A binder for this site on NAD(P)H-hydrate dehydratase from Thermoplasmata had to cover a chemically mixed surface. Methionine and aromatic side chains on helices lay beside a strand and loops bearing lysine and arginine, with glutamates toward the end of the chain. Oily groups tend to favor burial and charged groups need water or a partner, so the problem was to accommodate both within the reach of a nanobody's loops.

Target sequence: MEALKNLDCCGNVVFTPHAGEFKKLTGIKLPNDLEKRKEIVRKEAEKRNAVILLKGAIDIISDGKHIKLNRIHNEAMTVGGTGDVLAGIAVALLSKGIKPFNSACMAAFINGMAGNMAFEEKSYGMLASDIIEKIPEVIKEYVE

Starting nanobody (VHH): EVQLVESGGGLVQAGGSLRLSCVASGISIFFEELAWYRQPPGNERDWVATILFKRTNSADSVKGRFTVSRDNAKNTLYLQMNSLEPEDTATYYCWDYDIEIWGQGTLVTVSS

Backbone model:
């Protein structure tokens, strides 16, 4: 079960469901069509006044007004703890005062890029801890 | 919905400068991998420059003359074009690799 994150002193909440959790949250079974998935995620984010980061082969992030697709990640990132790493990055960014939509987008990018770097070294043998080890390099190389 | 709108094109003499803008809505340009492409009259679209976060890259033909940048507060992508040559004459488009959409283009004509 995905852990819900809420650091709301001034506004929105961030949800990070995969498709099954999204169905439990919303009652909606997501279609395969990307355009339909985008619109459903956008509408549900708008309805809830929250940011939704739908995890999948293509991550879909929306605050109800904006859409971000994240394609940066790999199949090995299904191991236990990878969702916890993503959530941890998002919480850290939220705690720095970064707005919820930006926090979700940045967390998805950092997590995915770090995961790809870890995959390059360990292939399908990578662990969530290998992702954590790469986060500083991603921030230095791409964000700073 | 999601939209990219280019502006700033026009007629300019060779050796001159021009700055193109691409205003985005429905996305935050900060997180997008964005590019400028150009289509010379009667030719295919050619890649010009790409930006992702702080990283930029440009085609060899424009390297040193064109600079891609963005203003996150205005949600706007820019192409600064210096030392323009007649061969730079084209319709310039912005492209978003992540959402996979084009703007409608802005025409640049460089006279000799």
């Amino acid at each position: 079960m995905e852990a819900l994150k809420n650091l709301d002193c001034c506004g929105n909440v961030v949800f990070t469901p995969h498709a099954g959790e999204f169905k439990k949250l919303t009652g909606i079974k997501l279609p395969n069509d990307l355009e339909k998935r985008k619109e459903i995620v956008r509408k549900e984010a708008e309805k809830r006044n929250a940011v939704i980061l739908l995890k999948g082969a293509i991550d879909i992030i929306s605050d109800g007004k904006h859409i971000k697709l994240n394609r940066i990640h790999n199949e090995a990132m299904t191991v236990g703890g990878t969702g916890d790493v993503l959530a941890g990055i998002a919480v850290a960014l939220l705690s720095k005062g970064i707005k919820p939509f930006n926090s979700a987008c940045m967390a998805a990018f950092i997590n995915g890029m770090a995961g790809n770097m870890a995959f390059e070294e360990k292939s399908y043998g990578m662990l969530a801890s290998d992702i954590i080890e790469k986060i500083p390099e991603v921030i230095k190389e791409y964000v700073e | 919905e999601v939209q990219l709108v280019e502006s700033g094109g026009g007629l300019v003499q060779a050796g001159g400068s021009l700055r193109l803008s691409c205003v985005a809505s429905g996305i935050s340009i900060f997180f997008e991998e964005l590019a400028w492409y150009r289509q010379p009259p009667g030719n295919e679209r050619d890649w010009v420059a790409t930006i992702l976060f702080k990283r930029t890259n440009s085609a060899d033909s424009v390297k040193g003359r064109f600079t891609v940048s963005r203003d996150n507060a205005k949600n706007t992508l820019y192409l600064q074009m210096n030392s323009l040559e007649p061969e730079d004459t084209a319709t310039y488009y912005c492209w978003d690799y992540d959402i996979e959409i084009w703007g409608q283009g802005t025409l640049v004509t460089v006279s000799s």

Residues are numbered sequentially along each chain, with no antibody numbering scheme. All structures and binding outcomes described here came from computational prediction, and none was measured.

In the starting model, the binder's CDR1 lay against the target's strand at Ile67 and Lys68 and the helix bearing Met106. CDR2 reached from that helix to the target's Glu141, Tyr142 and Glu144, while CDR3 met its Lys68, Leu69 and Arg71. Every mutation was made in the binder, and each mutant was compared with the parent sequence, meaning the best design up to that point.

The first mutant changed Phe30 to Trp and Asp98 to Tyr. Phe30 had rested on the target's Met106, while Asp98 had formed a salt bridge with its Lys68 and a backbone hydrogen bond to its Arg71. The pair was predicted to diminish binding sharply, and no reliable pose emerged. Losing the charge partner for Lys68 was a plausible cause, though the bulkier tryptophan could also have interfered.

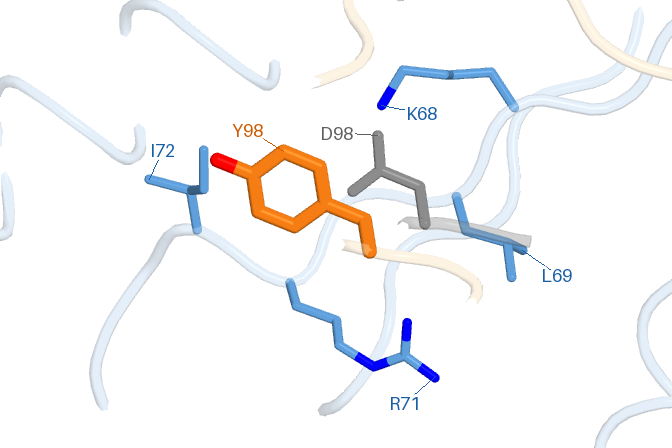
Asp98 to Tyr near Lys68, Leu69 and Arg71, with the old side chain in gray, the new one in orange and target residues in blue. Only one of the repeated predictions is pictured each time, with dashes for its possible hydrogen bonds; the discussion ignores those that don't recur across predictions.

Ile27 to Leu was paired with Tyr97 to Val. Ile27 had only grazed the target's His66 and Ile67, and Tyr97 its Arg71. These mutations were predicted to diminish binding. Leu27 kept the same light touch and Val97 had no lasting contact, while the binder's Glu32 and Asp98 gained packing against the target. The contacts did not explain the decline.

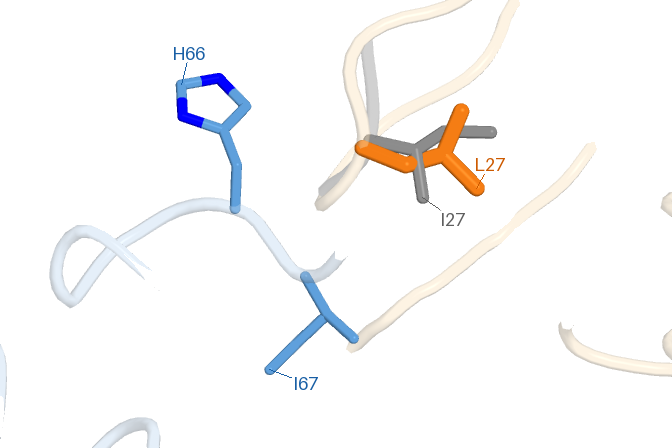
Ile27 to Leu beside the target's His66 and Ile67.

Arg55 to Lys altered a CDR2 residue that had a salt bridge with the target's Glu141 and both packed against and hydrogen-bonded to its Tyr142. Predicted binding stayed about the same, and the mutation was not adopted. Lysine kept the salt bridge and packing without the hydrogen bond, suggesting that a positive charge on a long side chain was sufficient.

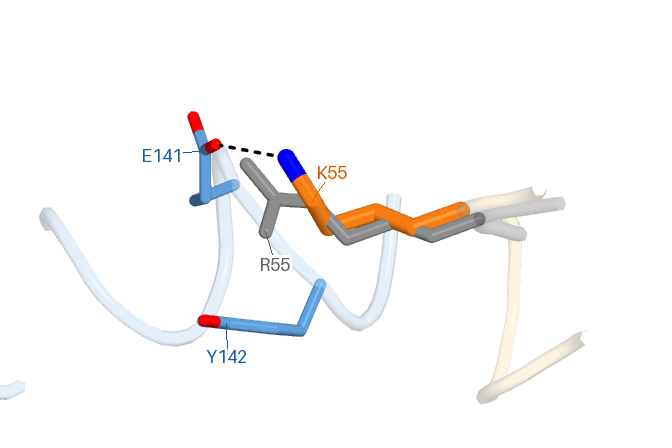
Arg55 to Lys with the target's Glu141 and Tyr142.

Glu33 to Lys reversed the charge of a CDR1 residue with no persistent target contact. It was predicted to boost binding, and this mutant became the parent sequence. Lys33 made no steady contact either, and the binder's Arg55 lost its hydrogen bond to the target's Tyr142. With no direct explanation in the contacts, an effect on loop shape or overall charge was possible.

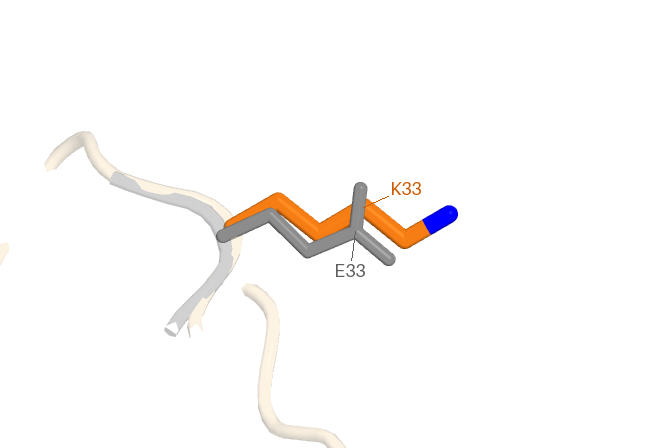
Glu33 to Lys, with no target residue near enough to be drawn.

Arg55 to Thr put a short, neutral side chain in place of the one that paired with the target's Glu141 and lay against its Tyr142. The model predicted that this would greatly diminish binding. Thr55 made no stable contact, and the binder's Phe53 came away from the target's Met106. Threonine probably lacked both the reach and the charge that arginine and lysine shared.

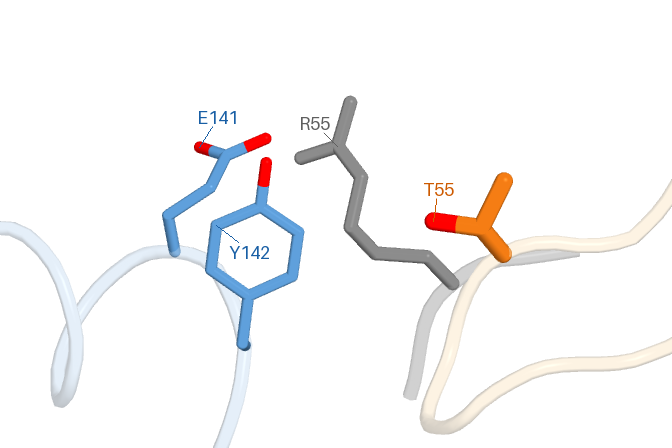
Arg55 to Thr near the target's Glu141 and Tyr142.

Another mutant combined Phe31 to Glu, Arg55 to Leu and Glu100 to Gly. Phe31 had nestled among the target's Lys68, Asn102, Cys105 and Met106, with a backbone hydrogen bond to Lys68. Arg55 and Glu100 had formed salt bridges with the target's Glu141 and Arg71, respectively. Together the mutations were predicted to diminish binding severely, leaving the placement uncertain. Aromatic packing and charge pairing had been removed at once, so their effects could not be separated.

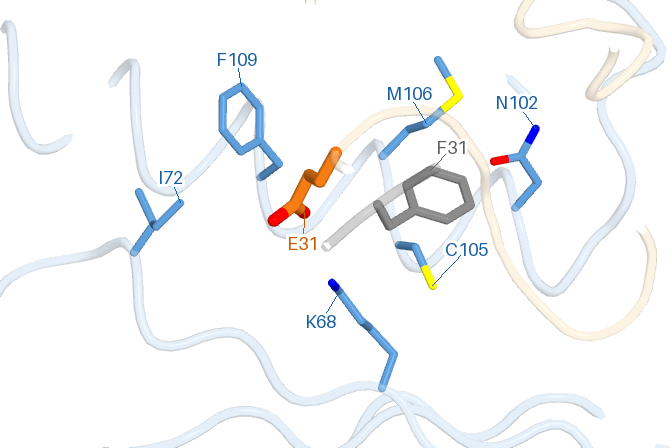
Phe31 to Glu among the target's Lys68, Asn102, Cys105, Met106 and Phe109.

Phe31 to Asp, made alone, replaced the ring that sat between the target's Lys68 and its helix at Asn102, Cys105 and Met106. Predicted binding was much diminished, and the model could not settle on a complex. Despite the nearby lysine, a small carboxylate probably suited this pocket poorly, since it would fill little space and be costly to strip of water.

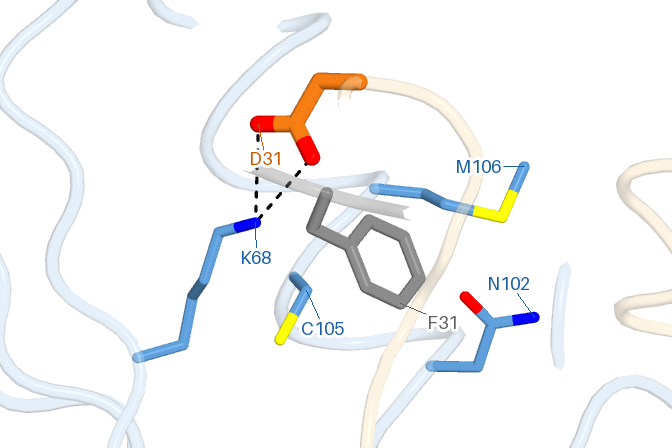
Phe31 to Asp beside the target's Lys68, Asn102, Cys105 and Met106.

Ile27 to Thr came with Arg55 to Tyr. Ile27 had brushed the target's His66 and Ile67, and Arg55 had engaged its Glu141 and Tyr142. This mutant was predicted to diminish binding heavily and had no dependable pose. Tyrosine could not supply a salt bridge, which fitted the earlier results at position 55, but Thr27 may have contributed.

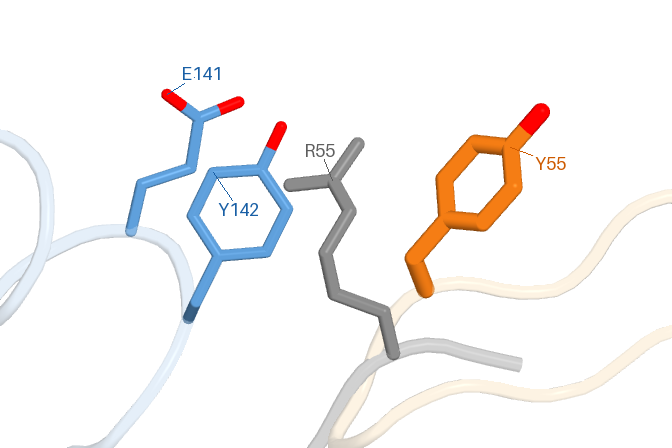
Arg55 to Tyr next to the target's Glu141 and Tyr142.

Phe31 to Tyr added a hydroxyl to the ring enclosed by the target's Lys68, Asn102, Cys105 and Met106. The mutation was predicted to diminish binding by a wide margin. Yet Tyr31 kept the old contacts and added hydrogen bonds to the side chain and backbone of Asn102. In CDR2, Leu52 gained contact with the target's Phe109, while Phe53 lost the target's Met106. The contacts alone did not account for so large a drop, although the pocket may have tolerated polar groups poorly or lacked room for the hydroxyl.

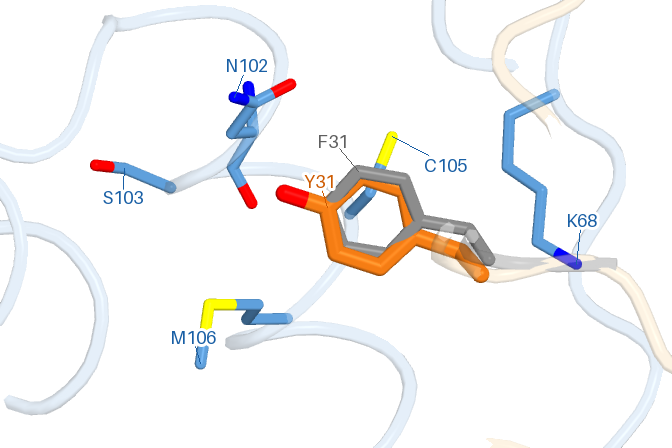
Phe31 to Tyr with the target's Lys68, Asn102, Ser103, Cys105 and Met106.

Phe53 to Ala was tried alongside Tyr97 to Arg. Phe53 had covered the target's Met106, Phe109 and Tyr142, whereas Tyr97 had scarcely reached its Arg71. The prediction was for greatly diminished binding, with no trustworthy arrangement of the chains. Alanine probably left the hydrophobic patch uncovered, and Arg97 may also have been repelled by the target's Arg71.

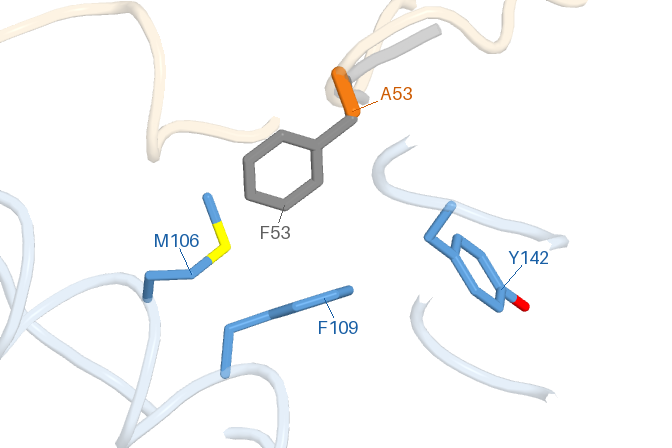
Phe53 to Ala, overlaid on the parent's pose, with the target's Met106, Phe109 and Tyr142.

Ser28 to Val was combined with Glu100 to Arg. Ser28 had made only glancing contact with the target's His66 and Phe101, and Glu100 had a salt bridge with its Arg71. The combination was predicted to boost binding, and both mutations entered the parent sequence. Val28 now packed against His66 and Phe101, and Arg100 lay against Arg71 despite their like charges. The binder's Glu32, Leu52 and Asp98 also gained packing on the target's Lys68, Phe109 and Leu69, respectively. Valine's nonpolar fit against the rings was a reasonable explanation, but arginines can stack, and neither mutation was tested alone.

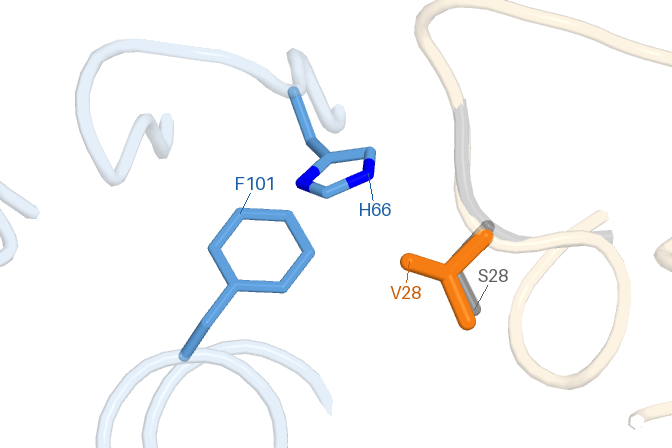
Ser28 to Val beside the target's His66 and Phe101.

Arg55 to Lys returned with Asn57 to Lys. Arg55 had contacted the target's Glu141 and Tyr142, and Asn57 had no regular partner. Binding was predicted to be essentially unchanged, so the parent sequence stood. Lys55 preserved the salt bridge and packing, and Lys57 found no partner. The binder's Leu52 lost the target's Phe109 and its Lys54 lost a backbone hydrogen bond to the target's Tyr142, apparently at little net cost.

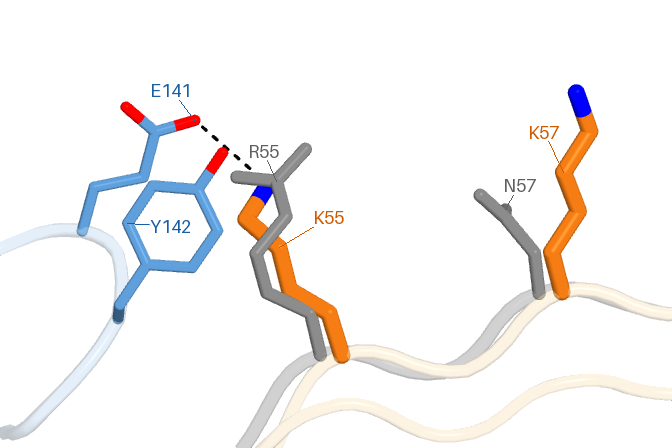
Arg55 to Lys and Asn57 to Lys, with the target's Glu141 and Tyr142.

Phe30 to His, Asp98 to Tyr and Arg100 to Tyr were made together. Phe30 had touched the target's Met106, Asp98 its Lys68, Leu69 and Arg71, and Arg100 its Arg71. The set was predicted to diminish binding strongly and yielded no credible complex. As in the first mutant, suspicion fell on the lost salt bridge from Asp98, but position 30 had changed both times too.

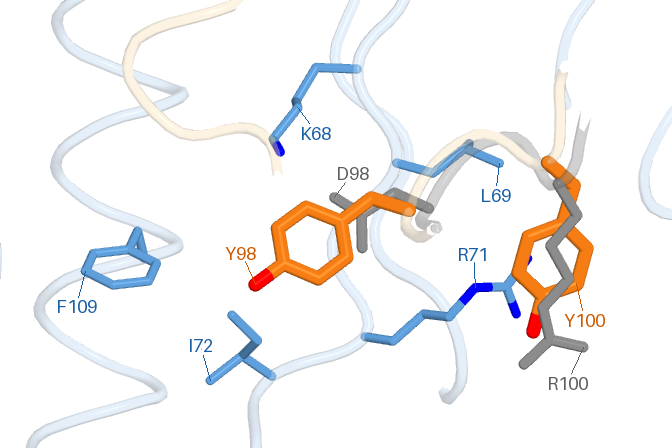
Asp98 to Tyr and Arg100 to Tyr near the target's Lys68, Leu69 and Arg71.

The next mutant carried Ile27 to Thr, Phe31 to Val and Lys54 to Asn. Ile27 had skimmed the target's His66 and Ile67, and Phe31 had occupied the pocket beside its Met106. Lys54 had lain along the target's Glu141, Tyr142 and Glu144, with hydrogen bonds to the backbone of Lys140 and Tyr142 and a salt bridge to Glu144. Predicted binding was steeply diminished, and the pose was unresolved. Valine may have underfilled the pocket, and asparagine lacked lysine's length and charge, but no single cause could be assigned.

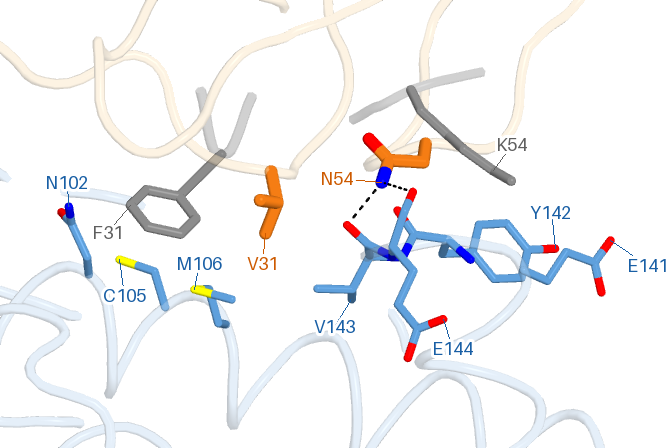
Lys54 to Asn and Phe31 to Val, with target residues including Asn102, Met106, Tyr142 and Glu144.

Phe30 to Gln, Phe53 to Met and Arg55 to Lys formed another mutant. Phe30 had leaned on the target's Met106, Phe53 on its Met106, Phe109 and Tyr142, and Arg55 had paired with its Glu141 beside Tyr142. They were predicted to boost binding, and all were carried into the parent sequence. Gln30 only brushed the target's Asn102 and Met106, while Met53 and Lys55 retained their predecessors' partners. The binder's Glu32 and Asp98 lost some packing. Flexible methionine may have fitted the patch more comfortably, or glutamine may have suited an exposed edge. Lys55 alone had earlier been neutral, but the source of the gain remained open.

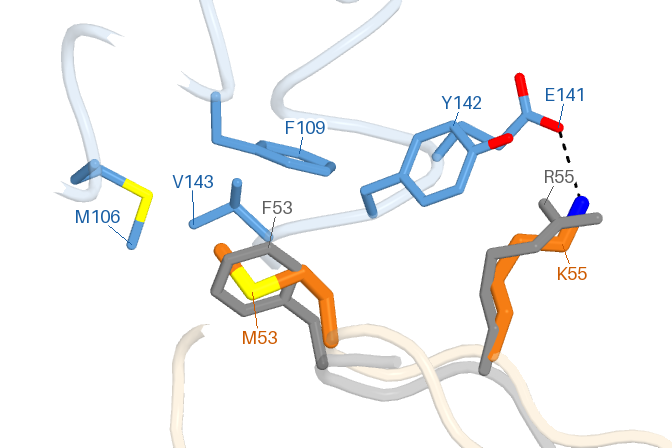
Phe53 to Met and Arg55 to Lys against the target's Met106, Phe109, Glu141 and Tyr142.

Ser58 to Tyr enlarged a CDR2 residue that had no consistent contact with the target. It left predicted binding about where it was and was not kept. Tyr58 also stayed clear of the target, so the ring presumably had nothing to contribute.

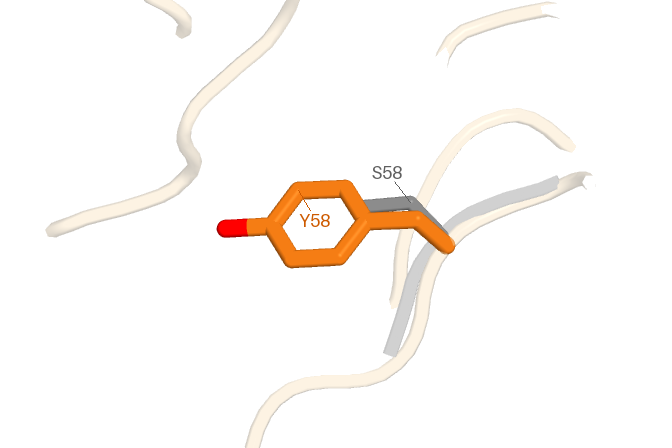
Ser58 to Tyr, with no target residue close enough to show.

Glu32 to Leu was joined by Ile99 to Arg and Arg100 to Lys. Glu32 had a salt bridge with the target's Lys68, Ile99 packed against its Leu69, and Arg100 against its Arg71. These mutations were predicted to diminish binding drastically, and no convincing pose was found. Removing an acid and replacing a hydrophobic contact with a positive charge probably suited this basic stretch badly, although the individual costs were unknown.

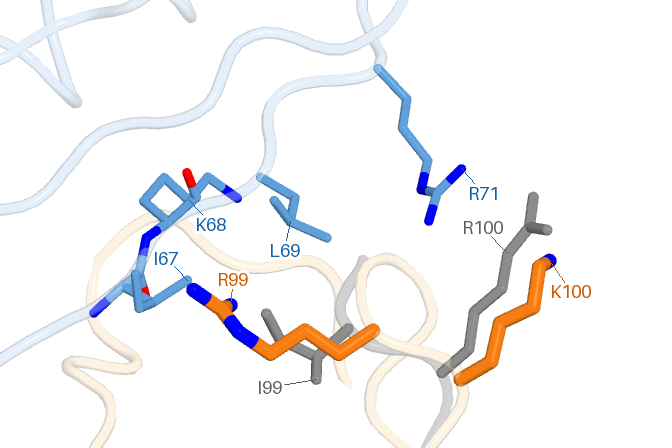
Ile99 to Arg and Arg100 to Lys, overlaid on the parent's pose, near the target's Lys68, Leu69 and Arg71.

Leu52 to Asp was made with Tyr97 to Glu. Leu52 had rested against the target's Phe109, and Tyr97 had been at the fringe of its Arg71. The pair was predicted to diminish binding. Asp52 lost contact, and Glu97 still only grazed Arg71. The binder's Met53 came off the target's Met106 and Tyr142, and its Lys54 lost a hydrogen bond to the backbone of the target's Glu144, although the binder's Arg70 gained a salt bridge there. A carboxylate beside the hydrophobic patch may have unsettled CDR2, though Glu97 could not be excluded.

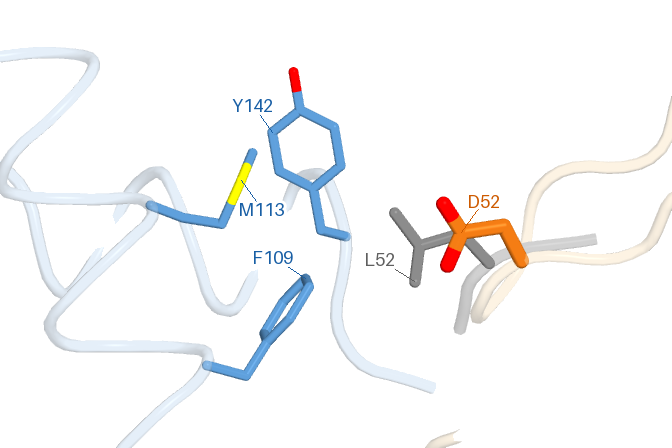
Leu52 to Asp near the target's Phe109, Met113 and Tyr142.

The best design overall carried Ser28 to Val, Phe30 to Gln, Glu33 to Lys, Phe53 to Met, Arg55 to Lys and Glu100 to Arg. Together they were predicted to boost binding greatly over the starting nanobody, with a confidently modelled interface.

Final sequence: EVQLVESGGGLVQAGGSLRLSCVASGIVIQFEKLAWYRQPPGNERDWVATILMKKTNSADSVKGRFTVSRDNAKNTLYLQMNSLEPEDTATYYCWDYDIRIWGQGTLVTVSS

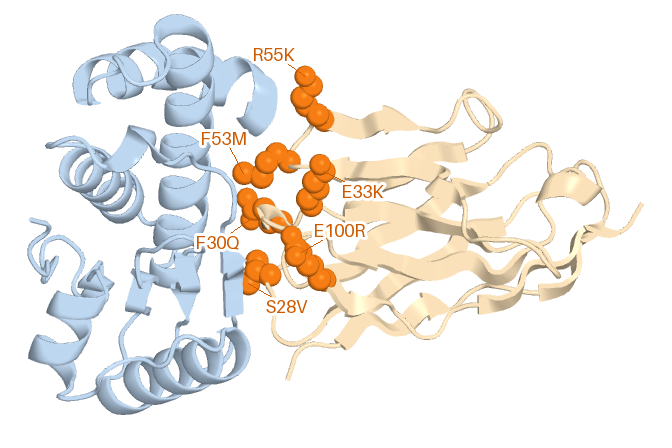
The whole final complex, with the target in pale blue, the binder in pale orange and side chains that differ from the start as orange spheres.

The predictions favored phenylalanine at binder position 31, in the pocket formed by the target's Lys68, Asn102, Cys105 and Met106, where even tyrosine was costly. They also favored nonpolar cover nearby: Leu52 and Met53 over the target's patch around Phe109, Val28 against its His66 and Phe101, and Ile99 on its Leu69. Around these, the preferred binder held a backbone hydrogen bond from Gly26 to the target's Ile67, set the acids Glu32 and Asp98 against the target's Lys68, and extended long, positive side chains from positions 54 and 55 toward its Glu141 and Glu144. Lysine and arginine both served at 55. Lys33 was favored without a direct contact, and Gln30 and Arg100 only in combination with other mutations.

The clearest things to avoid, by these predictions, were an acid or hydroxyl in the Phe31 pocket and a short, neutral residue at 55. Combined mutants also argued, less directly, against removing the acids at 32 and 98, shortening 53 or 54, or placing charge at 52 or 99.